Q: What is the target?

A: It is a chorismate mutase domain-containing protein from Streptococcus, possibly just one domain of it.

Q: The target sequence is MRLEKIRQEINGIDHHLVALLEKRMALVEQVTAYKLANHLPVLDQARENQILDRVSYLVKDQAFEPAIHETFKTIMSLSRQYQTQHLTGGDIND

The starting design, an 85-residue minibinder, is MSDAQNKGIMAENLPKYKVAFEASDGRKAQKHVNPIFSAMEKLGQFAKKKAADDYLEKGVMSDDPGEKQAFLDKGVAVIEEVINS

The predicted pose of the binder on its target:
């Protein structure tokens, strides 16, 4: 067993995860801006449920599924919180 | 486990997979596709498993209902080829 090699592999994965999360947030920001410009509702619960169902399907090792599912739920919740605060002007001394 | 038993596992799960796929129930769909793919591997059908997996994944990821159905049909056809071989 090579702990330092395992940690090095995790570090590489984390680097990719951060980049992907950043890109995802940028794309969600574009979607939110489009919805506001076109007077569409920002929250789309049906779309978020669809994404979670896709995530559950894509997980190959079912032992990981509950954790990965909750991770994506949290990603979407925090992204939505950011967009609400950033694009709608917030509620404090807006 | 015999070839016939593995094909039986595939045949039992395929209709349940189709119902789950059409309902967009990802957990249920994964629950039923796993035994199918495991049986395909035990039958030595690695190339057909990959082809079916690729089609079904494209169906899951598509937003267009017609495209989703077309990819489901292609994936199902590959699985049925193995069942009927």
């Amino acid at each position: 067993m090579r702990l330092e090699k395992i940690r090095q592999e995790i570090n590489g994965i984390d680097h990719h995860l951060v980049a992907l999360l950043e890109k995802r947030m940028a794309l969600v920001e574009q979607v939110t801006a489009y919805k506001l410009a076109n007077h569409l509702p920002v929250l789309d619960q049906a779309r978020e449920n669809q994404i979670l169902d896709r995530v559950s399907y894509l997980v190959k090792d079912q032992a990981f599924e509950p954790a990965i599912h909750e991770t994506f739920k949290t990603i979407m919740s925090l992204s939505r919180q950011y967009q609400t605060q950033h694009l709608t002007g917030g509620d404090i001394n807006d | 486990m015999s070839d016939a038993q593995n094909k039986g596992i595939m045949a039992e799960n395929l209709p349940k997979y189709k119902v789950a796929f059409e309902a967009s129930d990802g957990r249920k769909a994964q629950k039923h596709v796993n035994p199918i793919f495991s049986a395909m591997e035990k039958l030595g059908q690695f190339a057909k498993k990959k082809a079916a997996d690729d089609y079904l994944e494209k169906g899951v990821m598509s937003d267009d209902p017609g495209e989703k159905q077309a990819f489901l049909d292609k994936g199902v056809a590959v699985i049925e080829e193995v069942i009927n071989s």

Where does it sit?

A: It lies against a mostly helical stretch of the target, from R47 to H69, with V59 and K60 in a loop. Every structure and change in binding described here is computed, not measured.

Q: Each round mutates the incumbent, the best binder so far. Is Q5→E/Q30→R/V60→A an improvement over the start?

A: Yes, a large predicted improvement, and it becomes the incumbent. On binder helix 2, Q30 packs against target Y57 and Q62 and hydrogen-bonds to the latter. R30 bonds to the Y57 backbone instead and extends the packing to target K60. On helix 3, A60 keeps valine's backbone bond to target R54 and its contact with Y57, but stops packing against R54. Binder N34 gains a bond to the target K60 backbone, while binder M61 loses its backbone bond to R54 and meets target L58. Position 5 makes no lasting contact. Arginine's reach and alanine's small size may both help, but neither is tested alone.

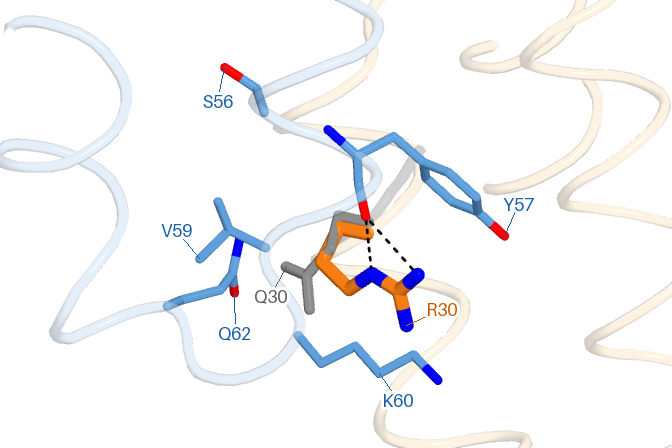
Q30→R beside target Y57, K60 and Q62, with the old side chain gray, the new one orange and target residues blue. Throughout, dashed lines are the polar contacts of just the one model drawn; only those that persist from model to model count as bonds in the text.

Q: Does S24→A/A29→R/R30→D improve affinity?

A: No, predicted affinity drops sharply. The variant cannot be placed reliably, so its contacts are unknown. In the incumbent, loop residue S24 grazes target D53, while A29 and R30 lie against target Y57. Aspartate may be too short to replace R30, and arginine at 29 may crowd the ring.

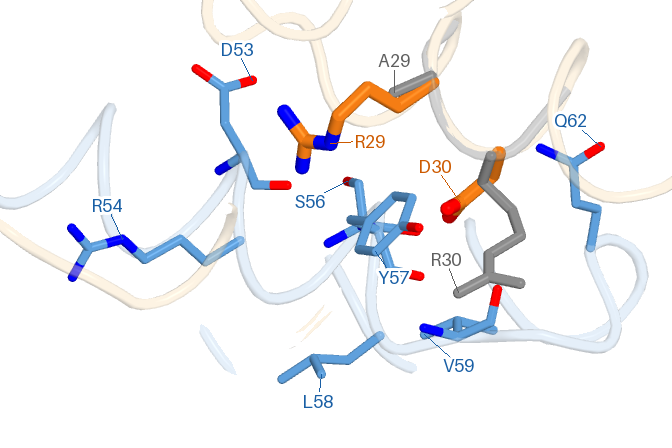
R30→D and A29→R, laid onto the incumbent's pose, near target Y57 and Q62.

Q: Is G26→M/M61→D/D63→E better, worse or the same?

A: Far worse, by prediction. M26 on helix 2 adds packing against target D53 and Y57. However, D61 loses methionine's contact with target L58, and loop residue E63 keeps the salt bridge to target R47 but not to R54. Binder A60 and S62 also lose their backbone bonds to R54, so a loosened hold on that arginine probably outweighs the gain.

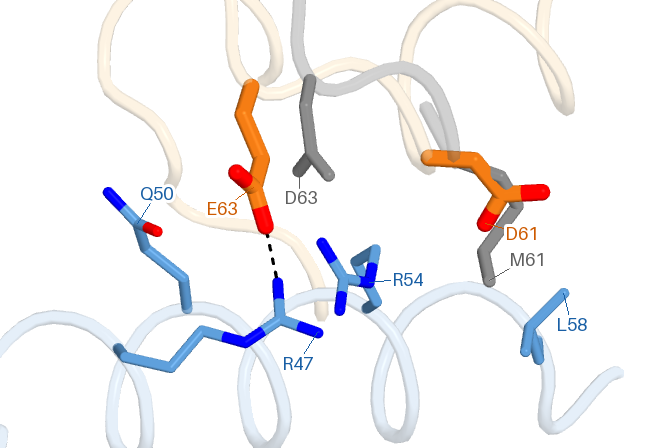
D63→E and M61→D with target R47, R54 and L58.

Q: Is R30→Q/M61→Y/D63→W an improvement over the incumbent?

A: No, it is modelled as a long step backward, with no dependable binding position. Tryptophan cannot replace the salt bridges from binder D63 to target R47 and R54. Tyrosine may fit poorly where flexible M61 lies, and glutamine has less reach than R30.

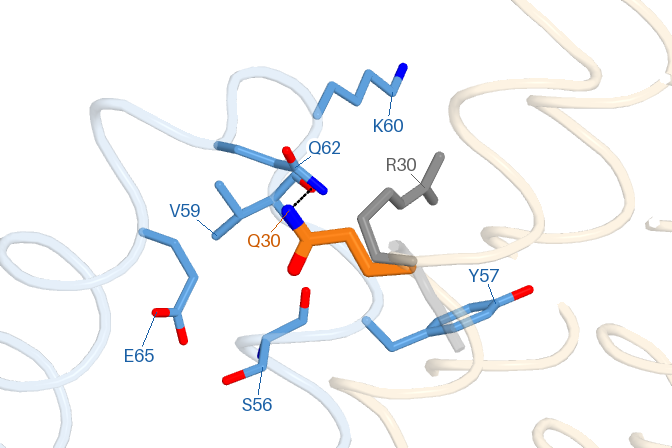
R30→Q with target Y57, K60 and Q62.

Q: Does A29→L/R30→Y/N34→Y raise affinity?

A: No, computed affinity falls steeply, and the binder's placement is uncertain. Binder R30 and N34 normally hydrogen-bond to the target backbone at Y57 and K60. Rigid rings may be unable to reproduce those bonds, particularly with a larger residue added at 29.

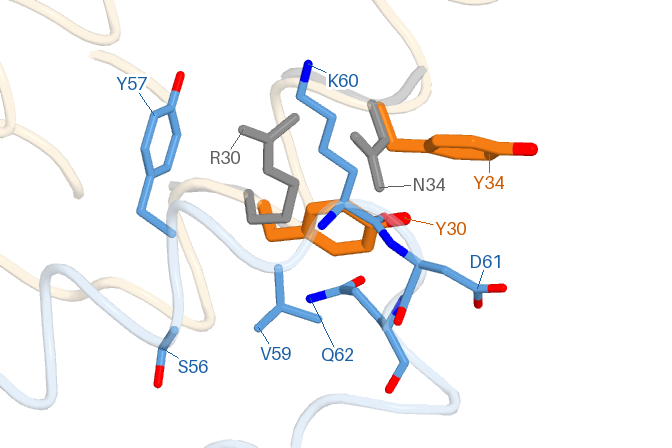
R30→Y and N34→Y, overlaid on the incumbent's pose, near target Y57, K60 and Q62.

Q: How does R30→Y/E57→K/D63→L compare?

A: It is predicted to be much worse, and no trustworthy complex emerges. Besides replacing R30, it changes binder E57, which rests against target L58, and removes the D63 salt bridges. Losing these acids and adding lysine plausibly suits the target's arginines poorly.

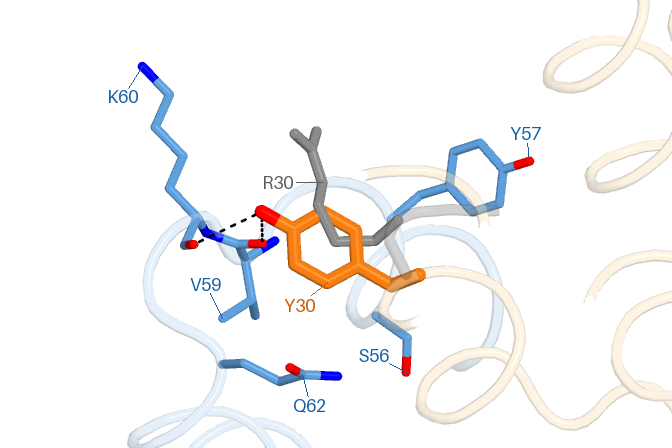
R30→Y with target Y57, V59 and Q62.

Q: Is R30→Q/D53→E/D63→N an improvement?

A: No, it is a large predicted setback, without a reliable pose. Glutamate keeps the charge that binder D53 pairs with target K60, but lengthens the side chain. Asparagine keeps D63's shape without its charge. The starting design docks with Q30, so that reversal alone seems an incomplete explanation.

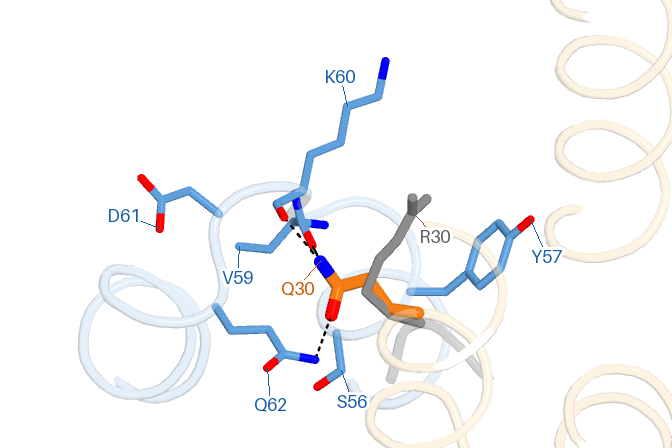
R30→Q near target Y57, K60 and Q62.

Q: Does K31→T/L56→Y/D63→E improve affinity?

A: No, expected affinity drops greatly. From marginal contacts, T31 on helix 2 gains a hydrogen bond to target Q62, and Y56 on helix 3 packs against target Y57 and bonds to its backbone. E63 keeps both salt bridges. Binder F21 also engages Y57, but binder Y17 and R30 stop packing against it. That rearrangement may be costly, though the contacts do not clearly explain so large a loss.

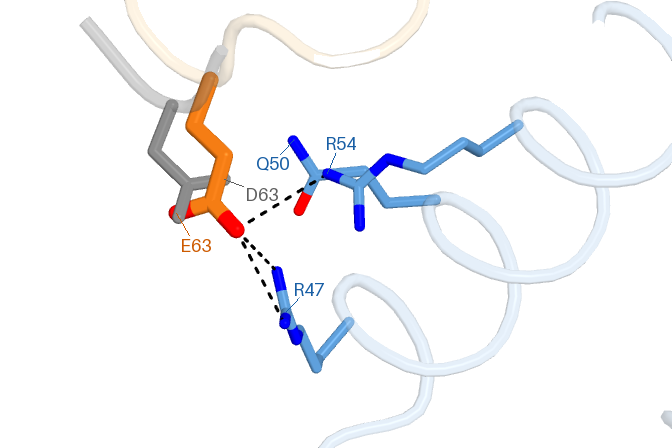
D63→E with target R47, Q50 and R54.

Q: Is A29→M/K48→L/G59→M better, worse or the same?

A: Better in the prediction, and it becomes the incumbent. M29 packs against target Y57 as alanine does, perhaps covering the ring more fully. Positions 48 and 59 on helix 3 have no persistent target contact before or after. Binder K68 no longer sits near the like charge of target R54, nor binder D25 near target D53, although binder E57 loses its packing against target L58. Reduced repulsion could contribute, but no single mutation can take the credit.

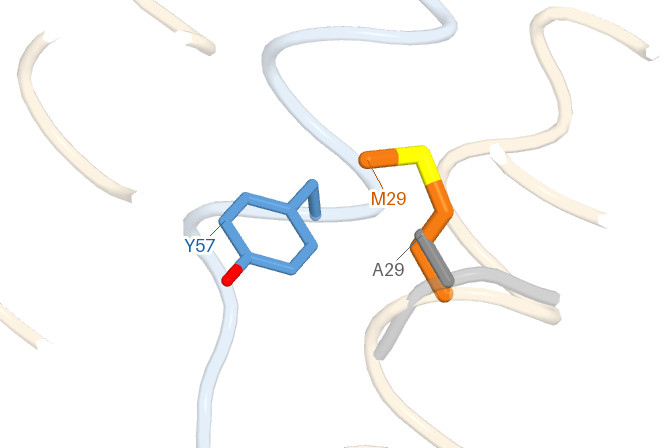
A29→M beside target Y57.

Q: Is G26→Y/R27→N/L56→F an improvement over this incumbent?

A: No, it is computed to be far worse. Y26 and F56 turn glancing contacts into packing against target Y57, with Y26 also meeting target D53. On helix 2, N27 keeps a backbone bond to target Q62 and adds a side-chain bond, but loses arginine's packing and salt bridge with target E65. The added rings apparently cannot compensate for that lost pair.

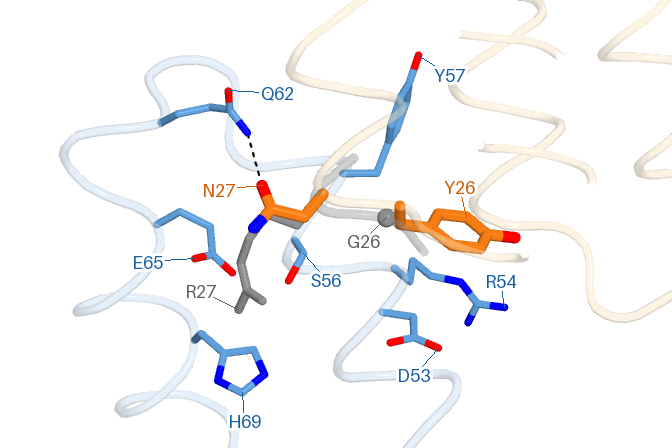
R27→N and G26→Y with target D53, Y57, Q62 and E65.

Q: Does Y17→F/S24→T/D25→S strengthen binding?

A: No, predicted affinity is steady, so the incumbent stays. On helix 1, F17 lacks tyrosine's hydrogen bond to target Y57 and now only brushes it. Loop positions 24 and 25 still just skim target D53, and binder S62 loses its backbone bond to target R54. Those lost contacts seem dispensable in this setting.

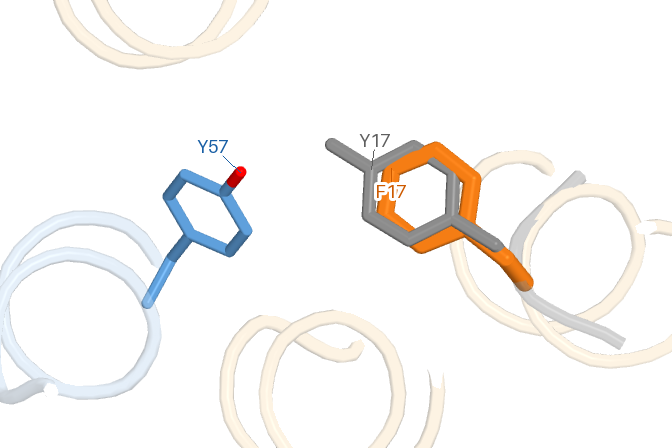
Y17→F beside target Y57.

Q: Is V33→A/A52→L/D54→S better, worse or the same?

A: About the same, as modelled, and it is not kept. Shrinking V33 on helix 2 leaves little contact with target Y57, while binder positions 52 and 54 stay off the interface. Valine's packing appears to be a modest contribution.

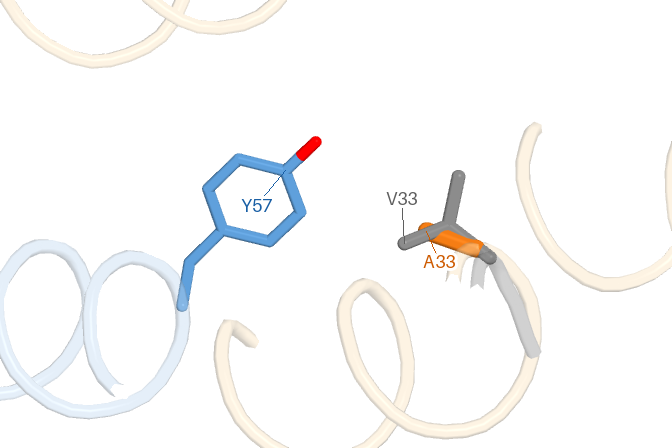
V33→A beside target Y57.

Q: Is A39→L/A60→V/M61→E an improvement?

A: No, it is a predicted step backward. Position 39 has no stable target contact either way. V60 regains packing against target R54, but E61 hardly reaches R54 or target L58, both of which methionine lies against. A charged group is probably a poor substitute on that nonpolar patch.

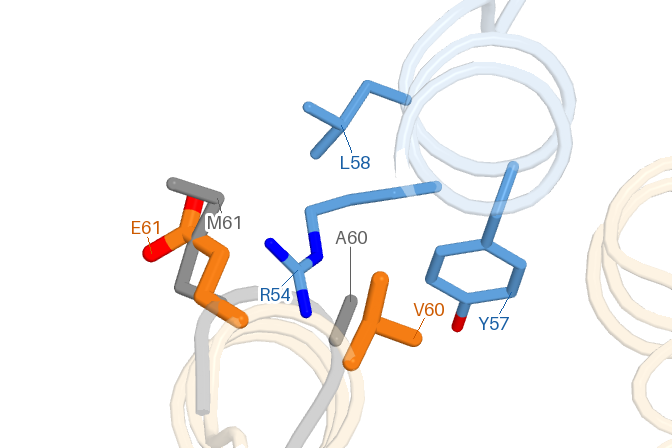
A60→V and M61→E with target R54, Y57 and L58.

Q: Does Y17→I/R30→T/N34→L improve affinity?

A: No, modelled affinity drops heavily, and the docking is unresolved. All three original side chains hydrogen-bond to target Y57 or K60. Isoleucine and leucine cannot, and threonine is probably too short to lie along target Y57, V59, K60 and Q62 as R30 does.

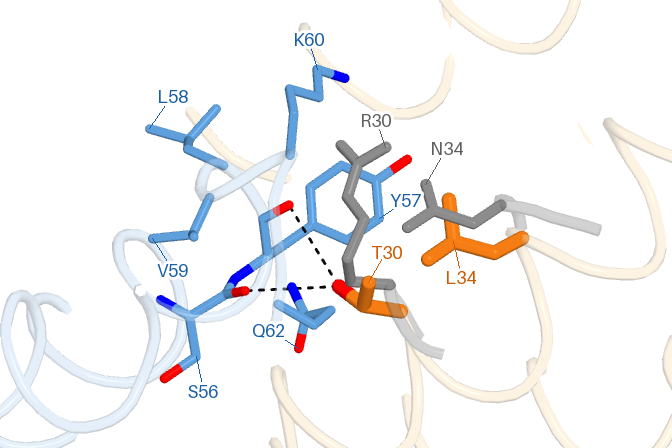
R30→T and N34→L with target Y57, V59, K60 and Q62.

Q: Where does S24→H/R30→W/A60→E stand against the incumbent?

A: Far below it in predicted binding, with no settled pose. S24 is peripheral, but R30 and A60 both touch target Y57. Tryptophan offers bulk without arginine's flexibility, and glutamate may not fit alanine's space, even with target R54 nearby.

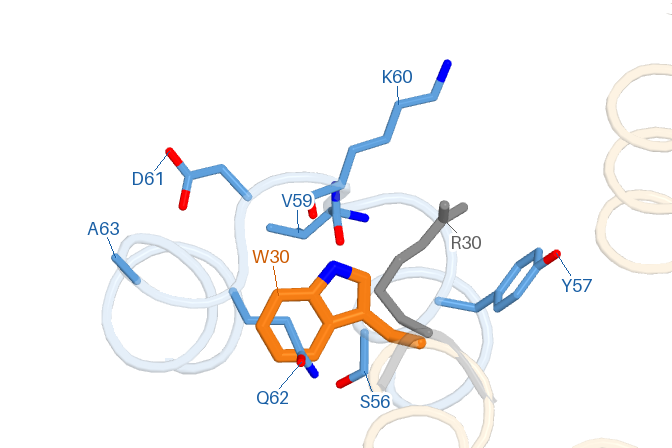
R30→W, laid onto the incumbent's pose, near target Y57, K60 and Q62.

Q: Is R30→V/S62→Y/D63→Y an improvement?

A: No, the prediction is a major step backward and gives no credible placement. Valine's side chain cannot make R30's hydrogen bond. In the binder loop, the tyrosines remove the charge facing target R47 and R54 and might disturb the S62 backbone bond to R54.

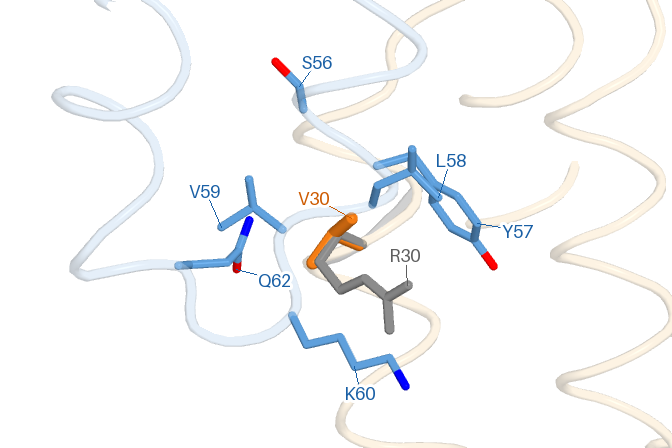
R30→V, overlaid on the incumbent's pose, near target Y57, V59 and Q62.

Q: Does G26→M/R30→D/M61→S increase affinity?

A: No, expected affinity is much lower, and the arrangement is too uncertain to read new contacts. Methionine adds bulk where G26 scarcely meets the target, and aspartate shortens R30 and reverses its charge. Serine probably cannot replace M61's packing against target R54 and L58.

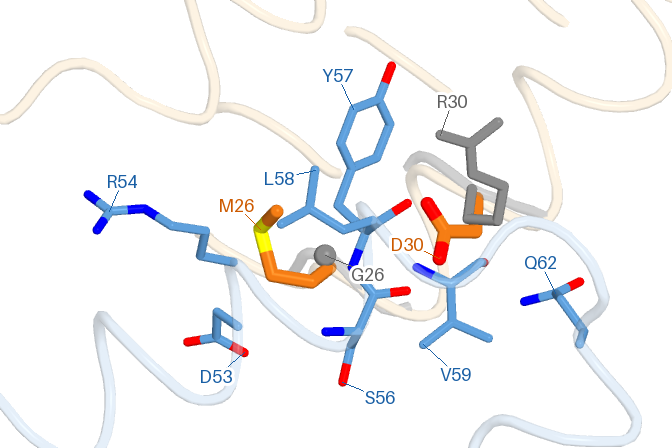
R30→D and G26→M, laid onto the incumbent's pose, near target D53, Y57 and Q62.

Q: Is N34→D/E57→K/A60→D better, worse or the same?

A: Far worse by computation, with no convincing pose even though R30 remains. Aspartate lacks the amide donor that binder N34 may use at the target K60 backbone, and D60 puts a charge where alanine meets target Y57. Binder E57 only grazes target L58, but reversing its charge could matter too.

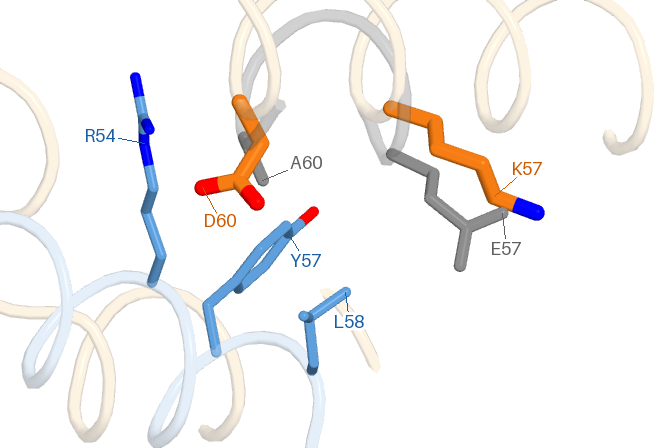
A60→D and E57→K with target R54, Y57 and L58.

Q: Is V33→L/D54→S/A60→V an improvement?

A: No, predicted binding is worse. L33 packs against target Y57 as valine does, and binder position 54 stays out of contact. V60 adds packing against target R54, but binder M61 loses target L58 and binder K68 again approaches R54's positive charge. Both rounds that restore V60 fare worse, suggesting alanine fits better, though neither isolates it.

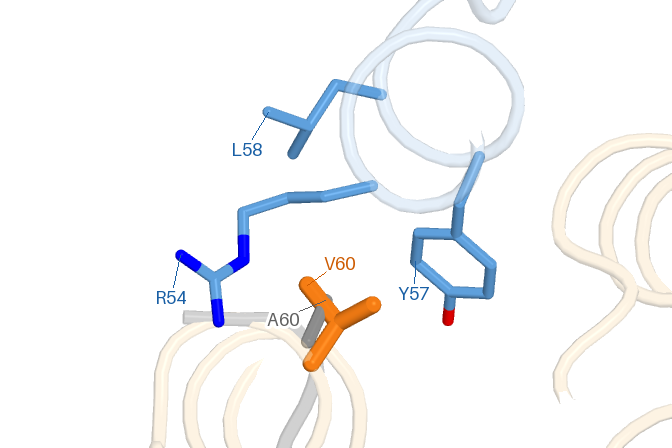
A60→V with target R54, Y57 and L58.

Q: Which design is best overall?

A: The one carrying Q5→E/Q30→R/V60→A and A29→M/K48→L/G59→M. It is predicted to bind far better than the start, with a confidently modelled interface. Its sequence is MSDAENKGIMAENLPKYKVAFEASDGRKMRKHVNPIFSAMEKLGQFALKKAADDYLEKMAMSDDPGEKQAFLDKGVAVIEEVINS

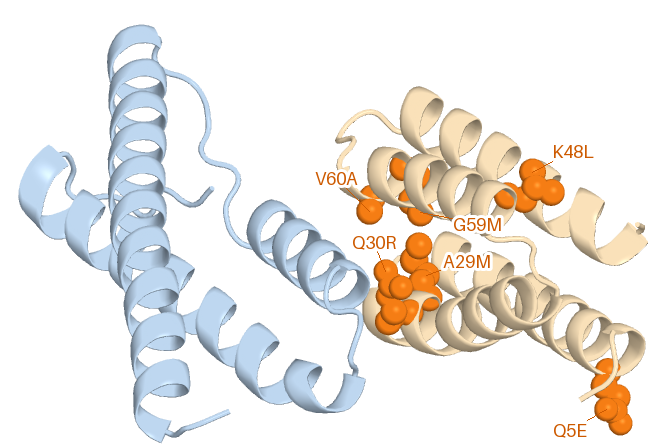
The whole final complex, with the target pale blue, the binder pale orange and side chains that differ from the start as orange spheres.

Q: What does this target want from a binder?

A: The predictions favor surrounding target Y57 while pairing the charges on either side. On binder helix 2, that means a nonpolar residue such as methionine at 29, arginine at 30 and asparagine at 34 to reach the target backbone, and arginine at 27 for target E65. Along helix 3 and the following loop, they favor an acid at 53 for target K60, small alanine at 60, flexible, nonpolar methionine at 61 for target R54 and L58, and aspartate at 63 for target R47 and R54. Binder positions 17 and 33 appear more tolerant, accepting phenylalanine and alanine respectively.

The predictions disfavor replacing binder R30 or D63, putting acids at 60 or 61, and adding bulk at 26 or 56, even when it creates contacts. Because every round combines mutations, these preferences remain inferences.